User: This site on a DUF7668 domain-containing protein from Hymenobacter mixes acidic side chains, exposed backbone and greasy patches. How can a nanobody displace water from such polar groups and still gain from binding?

The target sequence: MAAGLFLGYLAIMNQHLSALMTQVVIDLVNGNYQKLVDESQEERQKPEWLEEAVRQYPGKLTQPPAEAFDGMDVYEIDGTHQVLAEFDLWVNNEPSDLTVKVLVYQPYENMRYTVWDLLVM

The starting nanobody: QVQLQESGGGLVQPGGSLRLSCAASGFLSEARSLRWYRQAPGEEREFVAFIRNKRGRTNYADSVKGRFTISRDNGKNTLYLQMNSLKPEDTAVYFCVAIDADSDRSWGQGTQVTVSS

This is the structural model for those sequences.
């Protein structure tokens, strides 16, 4: 029973993380920086910092295909109920090295997050 | 706090191949991103390739796509750049870079690659 519940939990967790990151990326592509900061649970970023990071990167930020989110990197943070998701944004319809880092809080279905960093990885 | 040292550079004829190695003094497996840059005399440093360490996603500068392959062997604590079909315009000092969880960069010292007849 426990092993089956664990596998089901991982599948549900990955689904929520992908949906959350998809929405964050939609907001970045559309320039909704204030929304992202308002939804963040911690004071980490400011709208003007996110805007500047996007503006300084050569090219135009574009919406990734849905499959791209299956490949994001997820890191568990020791001693917490949090994960850090790192997604490489798409520029001019190609994957880039401009990475958004999003801290995600349990329970994952509540979609609670903080945009942590936006920078070249 | 990874410390990096490149090796494997040298003189090679056009069309030749060379494999660069980047040895790490810390655990390479702890890096989030591993990269190669190059710098020709009088030029700014130029991105060559990266590999995201966890899942192995790679990307390449257009000028090297299809000719260069980035890889790592975390068991040997080493990053590699396989360079095939080399051209004179590939002549440069090549640097490896590791980017850690805190987004801090560690640079190697560089190794010279010269492609000449």
């Amino acid at each position: 029973m426990a092993a089956g519940l664990f596998l089901g939990y991982l599948a549900i967790m990955n689904q929520h993380l992908s949906a959350l990151m998809t929405q964050v990326v939609i907001d970045l592509v559309n320039g909704n920086y204030q929304k992202l900061v308002d939804e963040s649970q911690e004071e980490r970023q400011k709208p003007e910092w996110l805007e500047e990071a996007v503006r300084q990167y050569p090219g135009k930020l574009t919406q990734p295909p849905a499959e791209a989110f299956d490949g994001m990197d997820v890191y568990e943070i020791d001693g917490t109920h949090q994960v850090l998701a790192e997604f490489d944004l798409w520029v001019n319809n190609e994957p880039s090295d401009l990475t958004v880092k999003v801290l995600v809080y349990q329970p994952y279905e509540n979609m609670r997050y903080t945009v942590w960093d936006l920078l070249v990885m | 706090q990874v410390q990096l040292q490149e090796s494997g550079g040298g003189l090679v004829q056009p069309g030749g191949s060379l494999r660069l190695s980047c040895a790490a003094s810390g655990f390479l497996s702890e890096a989030r991103s591993l990269r190669w840059y190059r710098q020709a005399p009088g030029e700014e440093r130029e991105f060559v390739a990266f590999i995201r360490n966890k899942r192995g996603r790679t990307n390449y500068a257009d000028s090297v796509k299809g000719r260069f392959t980035i890889s790592r062997d975390n068991g040997k604590n080493t990053l590699y750049l396989q360079m095939n079909s080399l051209k004179p315009e590939d002549t440069a000092v090549y640097f490896c870079v590791a980017i850690d969880a805190d987004s801090d960069r560690s640079w190697g010292q560089g190794t010279q690659v010269t492609v000449s007849s």

Model: Buried polar groups need new partners. Initially, the binder's R32, R35, R52, R55 and R57 pair with target acids D73, E86, D88 and D97, while several residues surround the target's terminal M121. Numbering is sequential along each chain, not an antibody scheme. All structures and binding changes here are predictions, not measurements.

User: What does A101F/S103D do in CDR3?

Model: Predicted binding is much weaker. The binder's A101 backbone and S103 had hydrogen-bonded to target K101. The mutant cannot be placed reliably, so neither added bulk nor charge can be singled out.

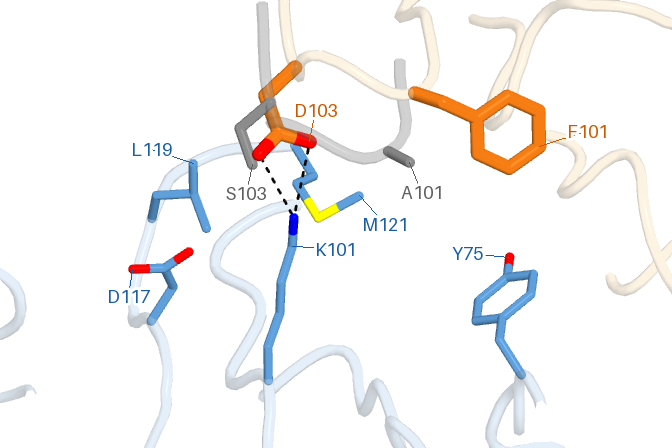
A101F/S103D near target K101 and L119, with old side chains gray, new ones orange and target residues blue. The close-ups each come from a single predicted structure, whose polar contacts are dashed; a bond that most other predictions lack is treated as absent in the text.

User: And R35K/N59H/I99V?

Model: Predicted binding is stronger, making this the working design. In CDR1, K35 keeps arginine's links to target D97 and M121, and V99 still touches M121. In CDR2, H59 retains the hydrogen bond to target P95's backbone and adds packing against P95 and S96, which may help.

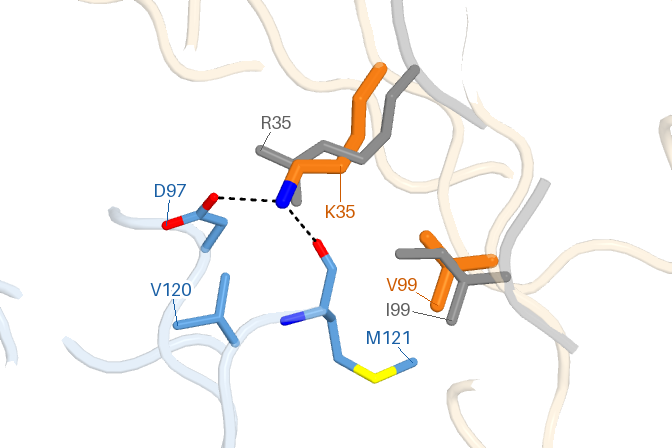
R35K and I99V beside target D97, V120 and M121.

User: What about V99I/R105K?

Model: It binds much more weakly in the prediction. I99 leaves target M121 and only grazes D97, while K105 loses the hydrogen bond to target V120's backbone. Lysine may lack the reach of arginine's guanidinium.

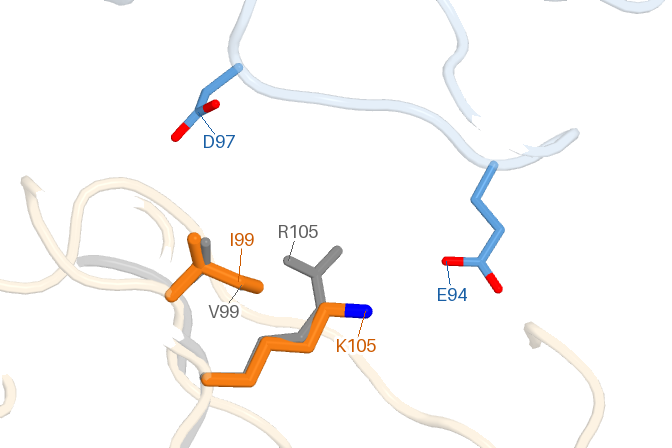
V99I/R105K with target E94 and D97, the old binder overlaid on the new pose.

User: How does K54S/S103D fare?

Model: Predicted binding falls sharply. The nanobody docks differently: position 54 in CDR2 leaves target D73, V74 and Y75 for M121, and position 103 leaves target L119 for P58. That shift obscures each substitution's role.

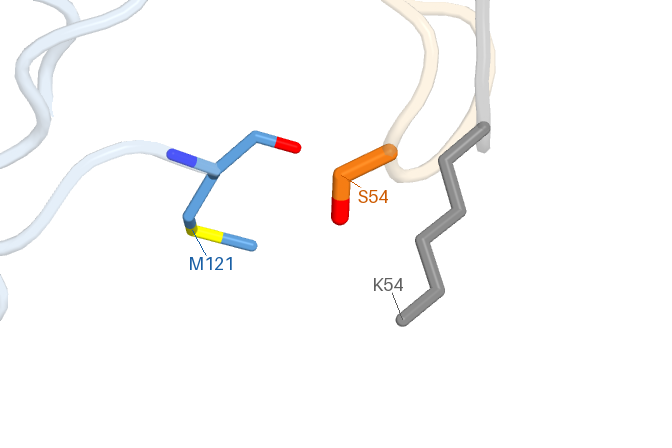
K54S with target M121, the old binder overlaid on the new pose.

User: And E30S/S103D?

Model: Predicted binding weakens. Position 30 in CDR1 has no lasting contact either way. D103 gains a salt bridge to target K101 but sits near target D117, and the binder's A101 loses its backbone hydrogen bond. Repulsion may outweigh the new pairing.

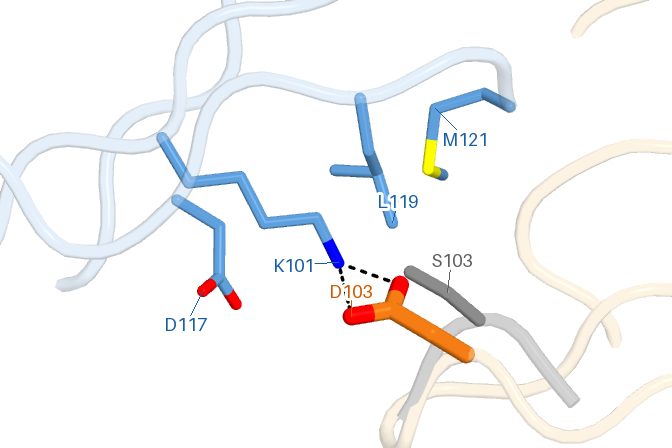
S103D among target K101, D117 and L119.

User: What happens with R32F/R57Y?

Model: Much weaker binding is predicted. F32 keeps target M121 but loses Y75 and the E86 salt bridge. The binder's new Y57 rests on target P95, giving up D88 and G71. Neutral rings cannot supply the lost charge.

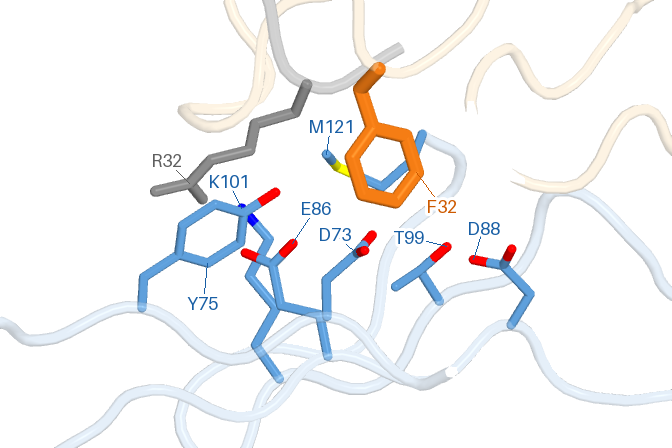
R32F near target Y75, E86 and M121.

User: And R55Y/R57K in CDR2?

Model: Predicted binding drops steeply, with no dependable placement. The arginines had bridged target D73 and D88 and hydrogen-bonded to backbone around G71. Keeping a positive charge at 57 is not enough here.

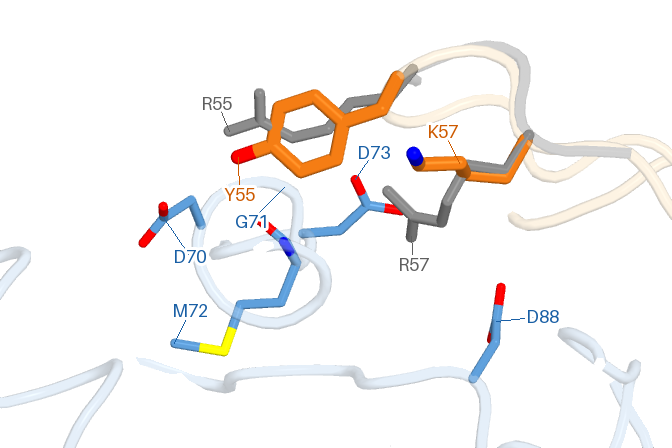
R55Y/R57K near target G71, D73 and D88, overlaid on the earlier pose.

User: What of S33H/F50Y/R57L?

Model: This mutant's predicted binding is weaker. H33 trades a hydrogen bond to target M121 for packing, and L57 lets go of target G71 and D88. Y50 adds hydrogen bonds to target D88 and S96, apparently without making up the difference.

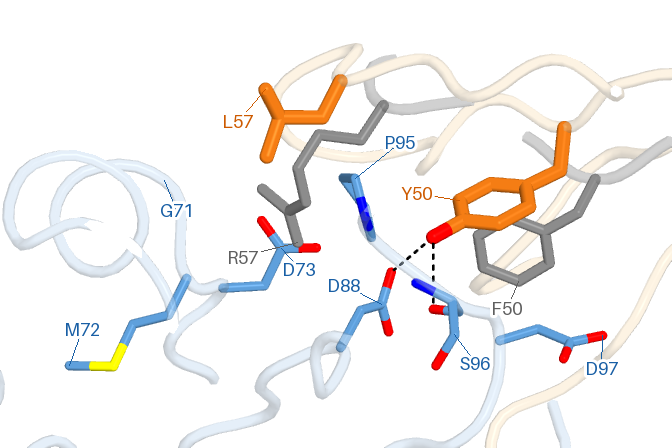
F50Y and R57L near target D88, S96 and D97.

User: How about R32H/S103L?

Model: Binding is predicted to be far weaker, and the docking is uncertain. Histidine, shorter and mostly neutral, probably cannot replace R32's salt bridge to target E86. Leucine's effect beside target L119 is unresolved.

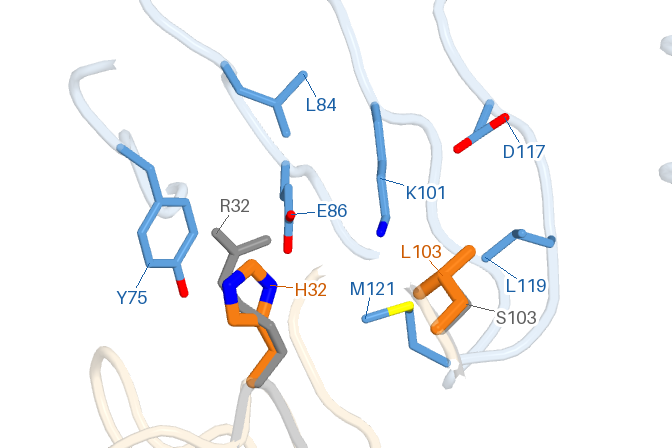
R32H/S103L near target E86 and L119, overlaid on the earlier pose.

User: And K35R/R105Y?

Model: Predicted binding is weaker. R35 still holds target D97 and M121, and Y105 still hydrogen-bonds to target V120's backbone, so the contacts do not explain the decline.

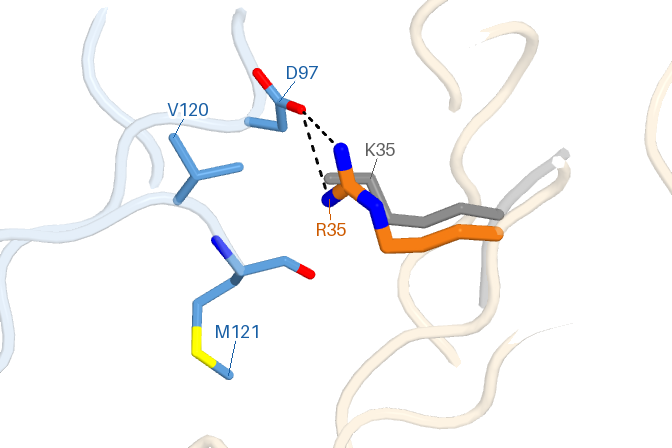
K35R beside target D97 and M121.

User: What does R52V/R57T do?

Model: It greatly weakens predicted binding, leaving no trustworthy arrangement. R52 had paired with target D73, E86 and D88, and R57 with D88. Short neutral side chains would leave this acidic cluster poorly compensated.

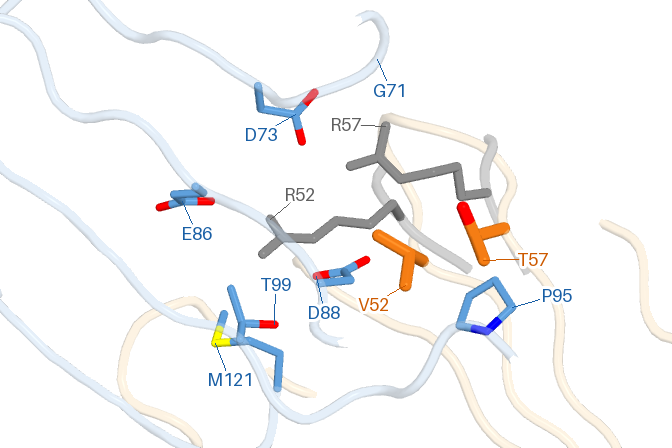
R52V/R57T near target D73, E86 and D88.

User: And R32F/K54V/R105L?

Model: The prediction is far weaker binding, without a settled orientation. Hydrophobic side chains replace the basic ones that reached target E86 and the backbones of V74 and V120, plausibly stranding those polar groups.

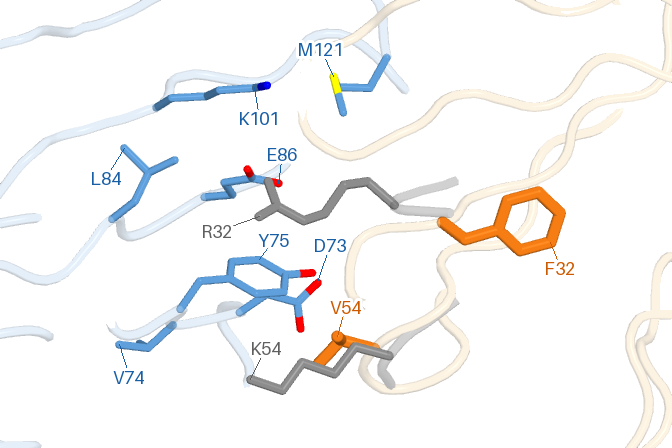
R32F and K54V near target V74, Y75 and E86, overlaid on the earlier pose.

User: What about R55V/V99Y?

Model: Predicted binding is much weaker. V55 merely brushes target G71 and D73, losing arginine's salt bridge and backbone hydrogen bonds. Y99 still meets target M121, but R105 releases target V120, perhaps displaced by the larger ring.

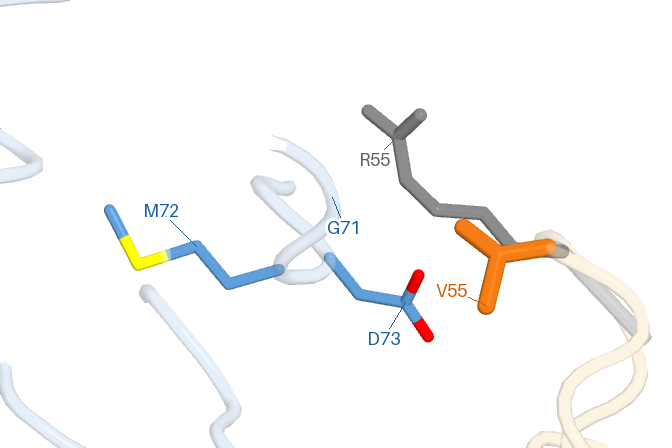
R55V beside target G71, M72 and D73.

User: How does E30S/K54S fare?

Model: Predicted binding strengthens, and this becomes the working design. S54 hydrogen-bonds to target D73, replacing lysine's packing and its bond to target V74's backbone. S30 has no stable contact, though shedding an acid may suit this acidic surface. Both substitutions previously accompanied S103D, which now looks the likely liability.

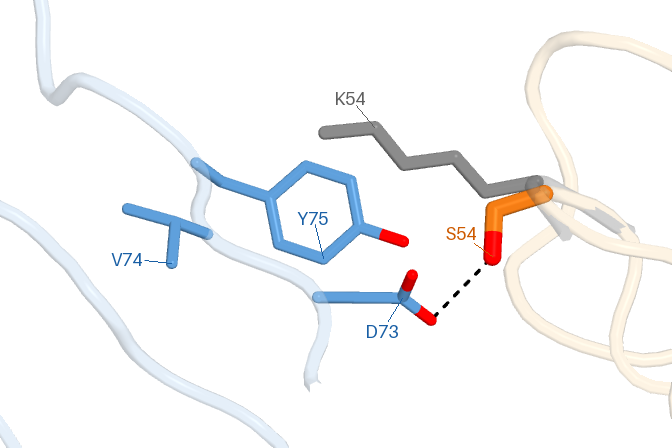
K54S beside target D73, V74 and Y75.

User: And S33A/R57Q?

Model: Stronger binding is predicted, so both join the working design. A33, like serine, hardly meets target M121. Q57 keeps target P95 but loses the D88 salt bridge and S96 hydrogen bond. R105 gains a bond to target M121's backbone, while R55 loses its D73 pairing. These contacts do not readily explain the gain, but arginine at 57 appears dispensable.

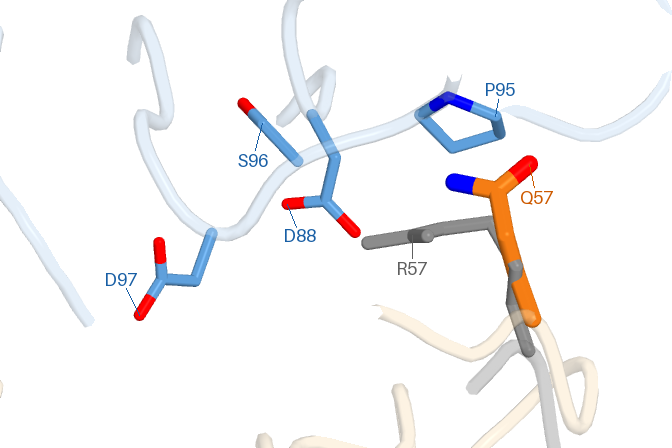
R57Q near target D88, P95 and S96.

User: What happens with K35R/R55N/S103F?

Model: Predicted binding is far weaker. R35 keeps target D97 but stops packing on M121, and N55 keeps only the hydrogen bond to target G71. F103 packs widely but loses serine's bond to target K101, possibly burying that charge and E86 unfavorably.

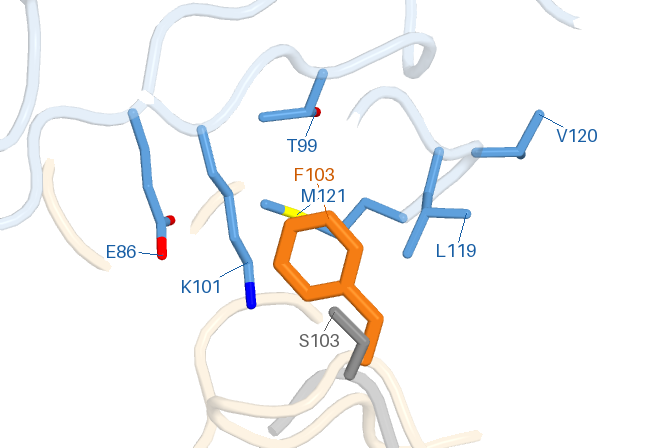
S103F among target E86, K101 and L119.

User: And R55G/Q57R/V99I?

Model: Predicted binding weakens. G55 loses target G71, although R57 takes over that hydrogen bond and regains target D88. I99 still touches target M121. Glycine may loosen CDR2, but nothing isolates that effect.

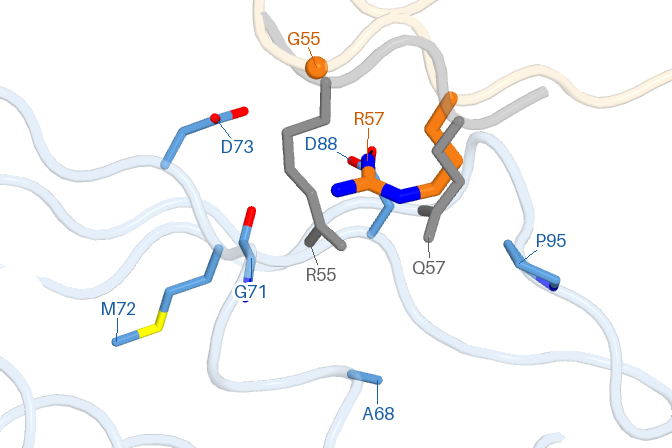
R55G and Q57R near target G71, D88 and P95.

User: What about F50H/S54R/H59R?

Model: Much weaker binding is predicted. H50 keeps target D97 but loses D88, and R54 swaps the hydrogen bond to target D73 for contacts like the original lysine's. R59 gains a D97 salt bridge but loses hydrogen bonds to target Y57 and P95. Extra positive charge seems a poor substitute for fit.

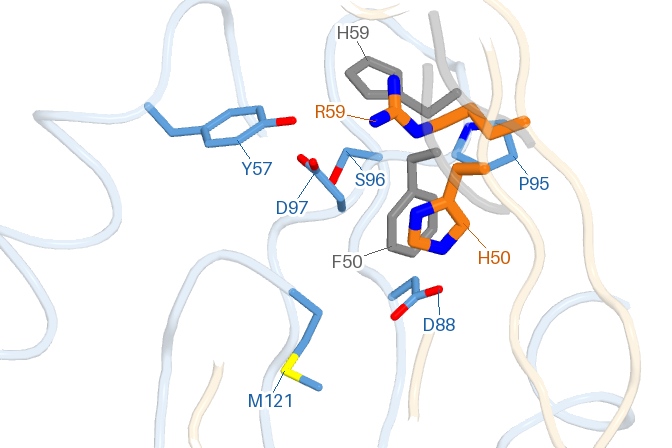
F50H and H59R near target Y57, P95 and D97.

User: Which design comes out best, and what does this target want?

Model: The best carries E30S/S33A/R35K/K54S/R57Q/N59H/I99V, with a confidently modelled interface and much stronger predicted binding than the start.

Its sequence: QVQLQESGGGLVQPGGSLRLSCAASGFLSSARALKWYRQAPGEEREFVAFIRNSRGQTHYADSVKGRFTISRDNGKNTLYLQMNSLKPEDTAVYFCVAVDADSDRSWGQGTQVTVSS

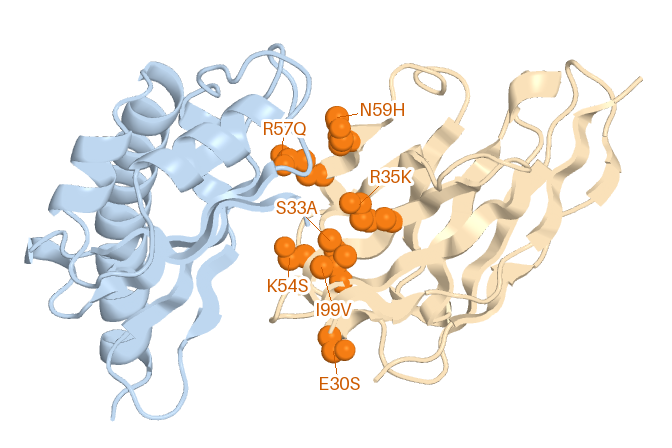
The final complex, target pale blue and binder pale orange, with side chains changed from the start as orange spheres.

The predictions favor well-placed positive charges: the binder's R52 against target D73, E86 and D88, R32 against E86, and K35 against D97. They favor arginines at 55 and 105, hydrogen-bonding to target backbone at G71 and M121. Around these, they prefer small serines at 54 and 103 for target D73 and K101, compact V99 against M121, and F50, Q57 and H59 along the target's P95–D97 loop.

They disfavor acid or bulk at 103, replacing the arginines at 32, 52, 55 or 105, and adding charge indiscriminately. Because substitutions always came in groups, each positional preference remains an inference.